Q: What chemical problem does this site on the BON domain-containing protein from Halomonadaceae pose?

A: A binder has to match a helix where leucine and tryptophan lie among threonines and positively charged arginines, with aspartates just beyond. All structures and binding outcomes here are computed, not measured.

Q: The target is: MLKSYFSLALLGLVLATSGCASFSGSSQPNSGVRTESAAAQDSTIRSTIFQTLGSRDARFNDAHVNVDAWNGYVLLSGQVPSQELKDKAEQIARNTANVRKVHNALSVAANTSTTQRLRDSWLTTRITTNFVTSNTIDSDRVNVVTENNVVYLMGILHDYEVQNVVNTAAQVGGVQKVVKVFEYTQ

The starting minibinder, our first template, is: DEEIVEVIEMIIDYMLQLIKLIRYLNKDPDKKSKKKKKKAFAAIEETIKNIKEMLEYLKELIEEASN

Predicted starting complex, target first:
């Protein structure tokens, strides 16, 4: 239950020890690849939103809220007990520094079980492995988030890549739906 | 018990994914960039972490079933 917080804390520690995030990362030859400085900023966005949720309203401490960030695009997923909390989470995310856009996929529902959360992690790993081992997908340009068997694809993709990426994710057994949370380039 | 079987099946699939990643790294290793190798190693590390979490959860499920 606290492993998401632990992972974010570990990421924050690694980034703090590497010093300046403003290295002139060489422009990637593939437009749409997330730079190391963008990844560091995304990590700050995630931890800031997550900490603000808990400090602003204690009801978030009993909810299941995932915060993911990719090039300033934020995905909120999981379960909250009310529409009020769903709207508050979106407002907090939108008001966080360097957030470009918020996609609110929170459900007003009871929290998912431990087995379901482990199944979601298992689906994410299967899809990510297929992207990493693919000759036709640049895994650096897409981030995979799975919640309650729904797969969210975050990233910057050219139009000609989108169908292949979506099909590769959708073919994994157990995937109910694929949602595109992409910033597209031509 | 149905839950225990599902967790065991996911662990087995994780092990198959490790094999897939290892085979990927061994296939034409001189043709793969350092970046692609780094991504594959990261995926292996994450998969091993997830196997550990699954095994810890499996232990809990078995302990509950034996009580």
């Amino acid at each position: 239950m606290l492993k998401s917080y632990f992972s974010l804390a570990l990421l924050g520690l690694v980034l703090a020890t590497s010093g300046c995030a403003s290295f002139s990362g060489s422009s990637q030859p593939n437009s749409g690849v997330r730079t190391e400085s963008a990844a560091a900023q995304d990590s700050t966005i995630r931890s800031t939103i997550f900490q603000t949720l808990g400090s602003r309203d204690a009801r978030f401490n009993d909810a299941h809220v995932n915060v993911d960030a990719w090039n300033g695009y934020v995905l909120l997923s999981g379960q909250v007990p009310s529409q009020e909390l769903k709207d508050k989470a979106e407002q907090i995310a939108r008001n966080t520094a360097n957030v470009r856009k918020v996609h609110n996929a929170l459900s007003v529902a009871a929290n998912t079980s431990t087995t379901q959360r482990l199944r979601d992690s298992w689906l994410t790993t299967r899809i990510t492995t297929n992207f990493v081992t693919s000759n036709t997908i640049d895994s650096d340009r897409v981030n995979v988030v799975t919640e309650n068997n729904v797969v969210y694809l975050m990233g910057i993709l050219h139009d000609y890549e989108v169908q292949n990426v979506v099909n590769t994710a959708a073919q994994v057994g157990g995937v109910q739906k694929v949602v595109k949370v992409f910033e597209y380039t031509q | 018990d149905e839950e225990i079987v599902e967790v065991i099946e996911m662990i087995i699939d994780y092990m198959l994914q490790l094999i897939k990643l290892i085979r990927y790294l061994n296939k034409d290793p001189d043709k793969k960039s350092k970046k692609k190798k780094k991504k594959a190693f990261a995926a292996i590390e994450e998969t091993i972490k997830n196997i550990k979490e699954m095994l810890e959860y499996l232990k809990e499920l078995i302990e509950e079933a034996s009580n």

Could swapping Glu3 to Ile, Tyr24 to Asn and Tyr57 to Ser give it a tighter hold?

A: No, the predicted hold is far looser. In the template, Glu3 and Tyr57 hydrogen-bond to target Thr115, and Tyr24 rests against target Thr133. The variant cannot be placed reliably, so its contacts are unknown and no single swap can be blamed.

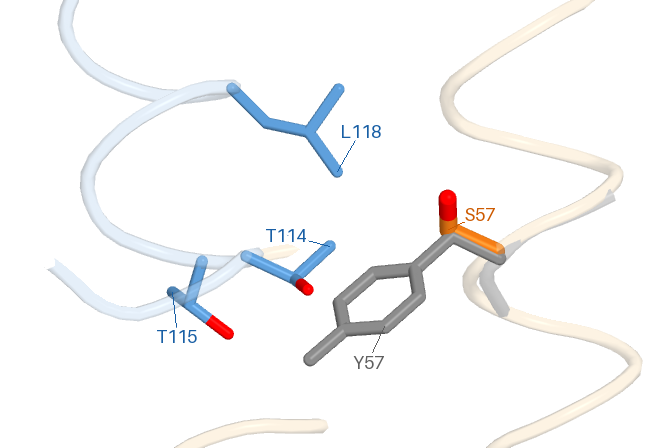
Tyr57 to Ser is overlaid on the earlier pose, with the old side chain gray, the new orange, and target Thr114, Thr115 and Leu118 blue. Each close-up shows one of several predicted models, with close polar atoms joined by dashes; a bond that most other predictions lack is treated as absent in the text.

Q: Do Glu6 to Asn, Leu21 to Ala and Met54 to Leu make the binder stick better?

A: No, modelled binding is much worse, and the pose shifts. On helix 1, position 6 loses its salt bridge to target Arg119, and position 21 its contact with target Thr129. Either loss could matter, while Leu54 still meets target Leu118.

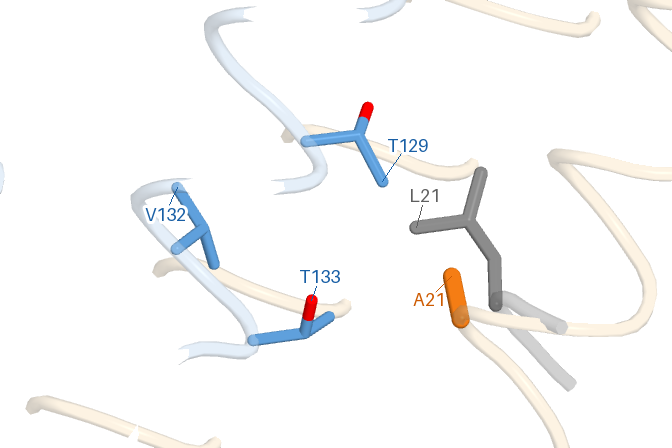
Leu21 to Ala is shown with target Thr129, Val132 and Thr133.

Q: Does Gln17 to Asp reduce the binder's hold?

A: No, the predicted hold becomes firmer. Midway along helix 1, Gln17 lies against target Arg126 and hydrogen-bonds to target Thr129. Asp17 touches both, trading that bond for a salt bridge to the arginine. Charge pairing plausibly explains the gain, and this becomes the template.

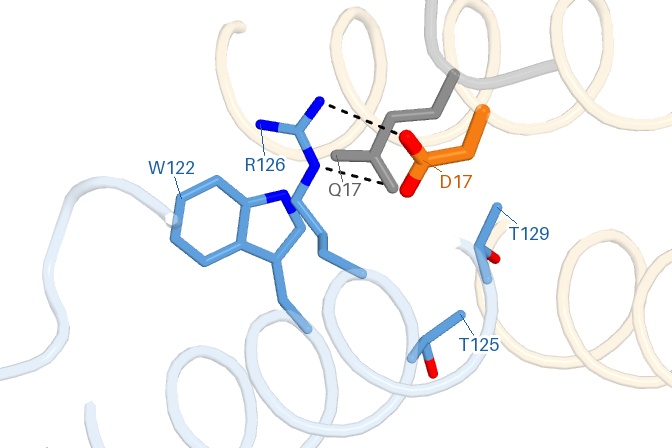
Gln17 to Asp is shown with target Trp122, Thr125, Arg126 and Thr129.

Q: Do Glu6 to Leu, Ala40 to Gln and Tyr57 to Gln impair binding?

A: Yes, predicted binding is severely impaired. Leu6 cannot form the salt bridge to target Arg119. On helix 2, Gln57 keeps target Leu118 but loses the tyrosine's contacts with target Thr114 and Thr115. Closer contact between Gln40 and target Val132 apparently cannot compensate.

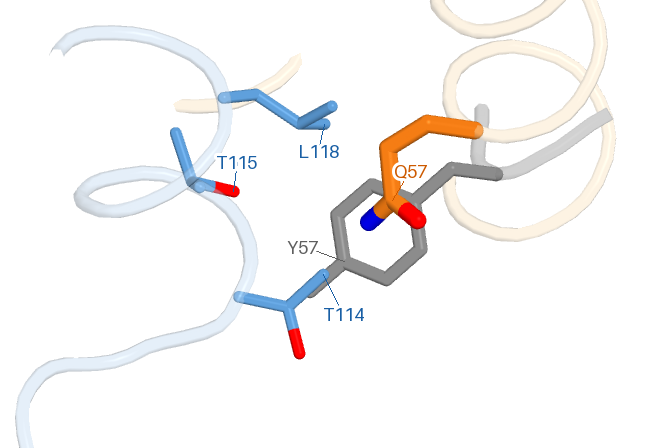
Tyr57 to Gln appears beside target Thr114, Thr115 and Leu118.

Q: If the swap were Met10 to Ala, would binding suffer?

A: Yes, it is expected to suffer greatly. Met10 reaches from helix 1 across target Arg119 and Trp122, whereas alanine reaches only the tryptophan, and the binder shifts. This lone swap suggests that position 10 needs bulk to cover that patch.

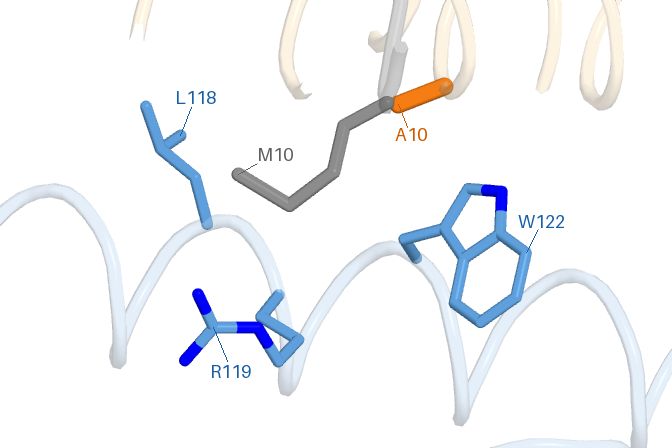
Met10 to Ala appears beside target Leu118, Arg119 and Trp122.

Q: Does Glu53 to Asp raise, lower or preserve binding?

A: It preserves predicted binding. Neither acid makes lasting contact with the target from this helix 2 position, which may be why shortening it matters little. The template keeps Glu53.

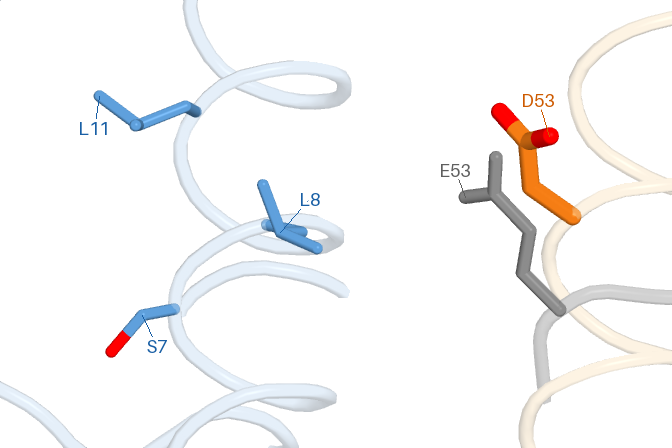
Glu53 to Asp is drawn with target Ser7, Leu8 and Leu11.

Q: Could Lys39 to Arg tighten the hold?

A: No, the modelled hold stays similar. Both side chains form a salt bridge from helix 2 to target Asp140, although arginine gives up contact with target Ser139. They seem interchangeable, and Lys39 stays.

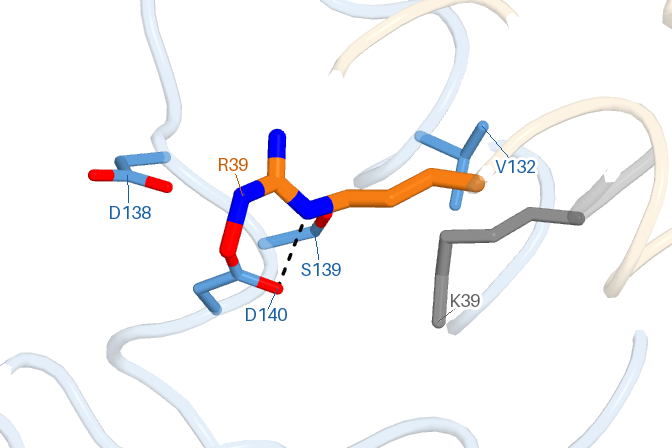
Lys39 to Arg is drawn with target Val132, Asp138, Ser139 and Asp140.

Q: Does Glu64 to Gln make the binder stick better?

A: No, computed binding stays roughly where it was. The pose moves, but neither residue steadily engages the target from the end of helix 2. The template is unchanged.

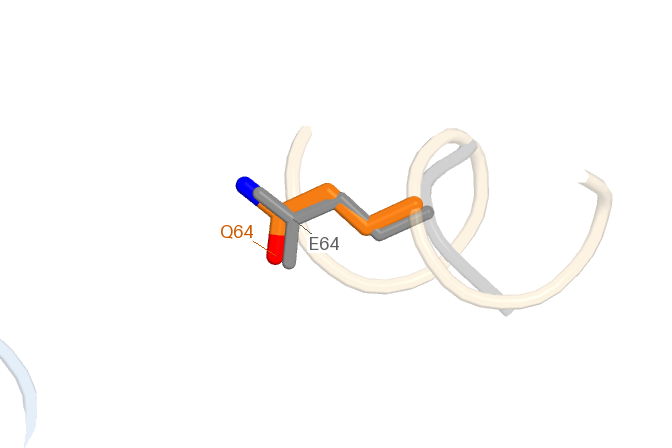
Glu64 to Gln is shown with the old binder overlaid on the new pose and no target residue near enough to draw.

Q: Do Lys20 to Ala, Glu46 to Met and Glu53 to Tyr reduce the hold?

A: Yes, the predicted hold is reduced. Lys20 hydrogen-bonds to target Asn130 and leans on target Thr133; alanine loses the bond and only grazes the threonine. Met46 and Tyr53 add almost no contact. Losing the lysine is a plausible cause, though this step does not isolate it.

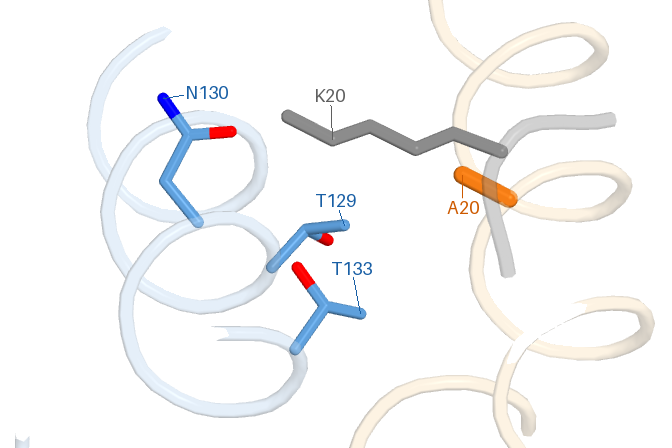
Lys20 to Ala is shown with target Thr129, Asn130 and Thr133.

Q: Do Met10 to Phe, Tyr14 to Asp and Ala42 to Glu impair binding?

A: No, they improve predicted binding, and all three enter the template. Phe10 keeps target Arg119 and Trp122 and adds target Leu118. Asp14 retains target Thr125 but loses the tyrosine's contact with target Trp122, including a hydrogen bond to its backbone. Glu42 merely brushes target Pro29.

As the binder resettles, its Val7 also reaches target Leu118, while its Lys39 salt bridge and Tyr57 hydrogen bond disappear. Broader nonpolar coverage by the phenyl ring may help, but the credit belongs to the set.

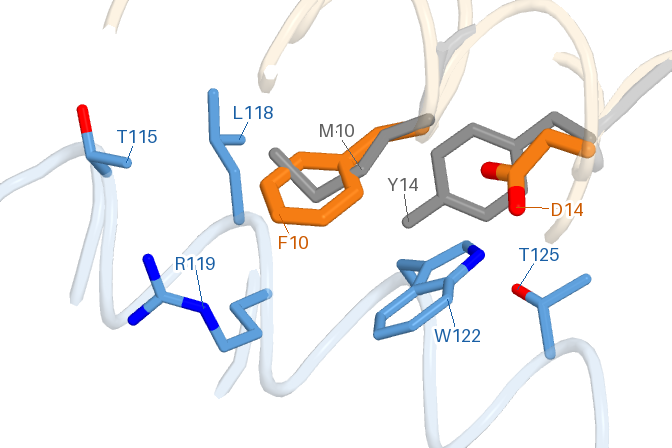
Met10 to Phe and Tyr14 to Asp appear with target Leu118, Arg119, Trp122 and Thr125, the old binder overlaid on the new pose.

Q: With Asp13 to Ile, Glu42 to Asp and Glu46 to Leu, would binding suffer?

A: Yes, modelled binding suffers badly. Asp13 on helix 1 hydrogen-bonds to target Trp122 and pairs with the charge of target Arg126. Isoleucine touches both but can make neither bond, and in the shifted pose Phe10 leaves target Leu118. Positions 42 and 46 hardly meet the target, so position 13 is the likeliest cause.

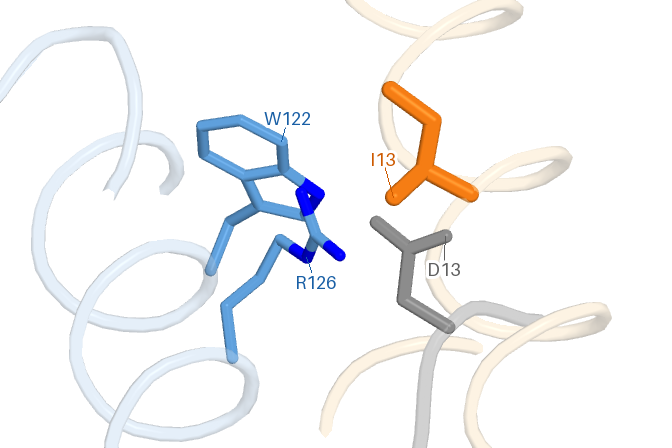
Asp13 to Ile appears beside target Trp122 and Arg126.

Q: On this template, does Lys39 to Arg raise, lower or preserve binding?

A: It preserves it in the prediction. Lys39 lies against target Ser139 and Asp140, while arginine, in an altered pose, meets target Val132. The exchange looks even, and lysine stays.

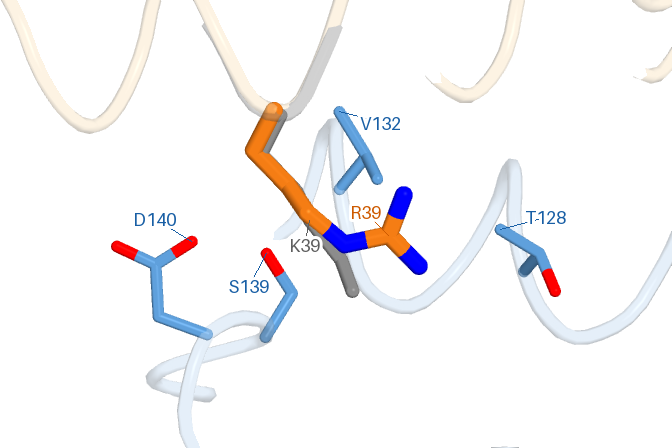
Lys39 to Arg appears with target Thr128, Val132, Ser139 and Asp140, the old binder overlaid on the new pose.

Q: Could Asp14 to Ser, Lys35 to Arg and Tyr57 to His give a tighter hold?

A: No, the expected hold stays similar. Ser14 largely withdraws from target Thr125. Arg35 keeps the lysine's salt bridge to target Asp138 and adds one to target Asp140. His57 preserves contact with target Thr114 and Leu118 and hydrogen-bonds to target Thr115. Gains and losses may cancel, and none of these swaps is kept.

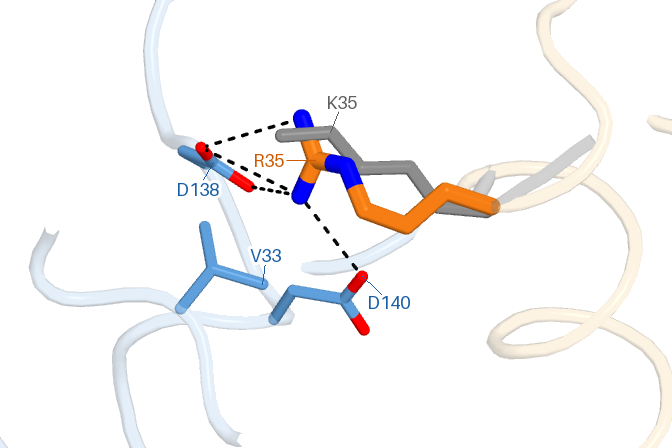
Lys35 to Arg appears with target Val33, Asp138 and Asp140, the old binder overlaid on the new pose.

Q: Does Glu3 to Thr make the binder stick better?

A: No, predicted binding is about the same. At the start of helix 1, threonine still touches target Thr115 but drops the hydrogen bond. Binder Tyr57 gains one to that residue, perhaps compensating. Glu3 stays.

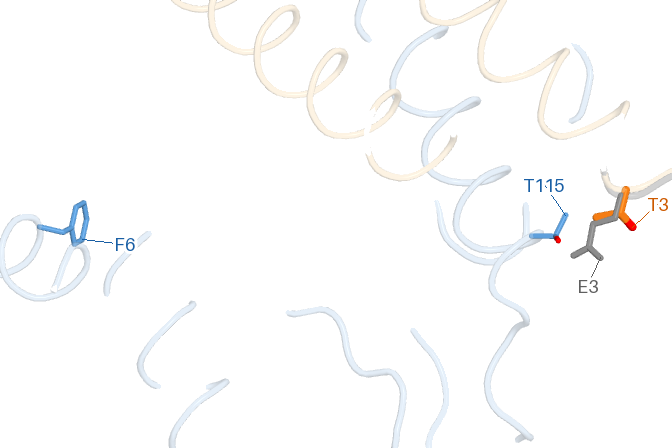
Glu3 to Thr is drawn with target Phe6 and Thr115.

Q: Do Glu3 to Lys, Asp17 to Glu and Glu53 to Asp reduce the hold?

A: Yes, the computed hold is greatly reduced. Lys3 loses the hydrogen bond to target Thr115, and Asp53 only skims target Leu118. Glu17 keeps the salt bridge to target Arg126 and adds a hydrogen bond to target Thr129, so its contacts do not explain the drop. Its extra length or the charge reversal at position 3 may drive the accompanying shift, which costs binder Asp13, Lys20 and Asn50 some contact.

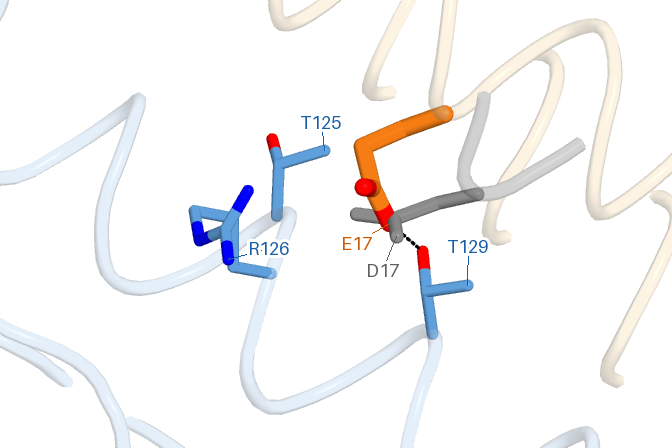
Asp17 to Glu is drawn with target Thr125, Arg126 and Thr129.

Q: Which design comes out best overall?

A: The best predicted binder carries Gln17 to Asp, Met10 to Phe, Tyr14 to Asp and Ala42 to Glu: DEEIVEVIEFIIDDMLDLIKLIRYLNKDPDKKSKKKKKKAFEAIEETIKNIKEMLEYLKELIEEASN

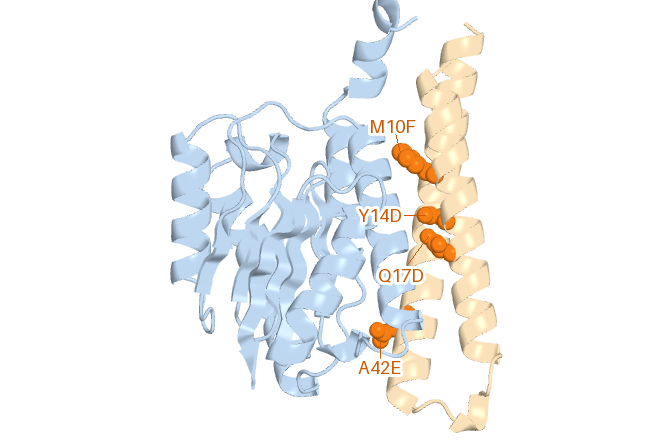
The whole final complex shows the target pale blue, the binder pale orange, and side chains that differ from the start as orange spheres.

Q: What does this target want from a binder?

A: The predictions favor a bulky nonpolar residue at binder position 10, against target Leu118, Arg119 and Trp122, and aspartates at 13 and 17 around target Arg126. Single swaps support the choices at 10 and 17.

With less certainty, since those swaps come in groups, they favor an acid at 6 for target Arg119, lysine at 20 for target Asn130, leucine at 21 for target Thr129, and an aromatic ring at 57 by target Thr114 and Leu118. Positions 39, 53 and 64 tolerate conservative swaps.

They argue against shrinking position 10 to alanine and, more tentatively, against removing the acids at 6 and 13 or the ring at 57.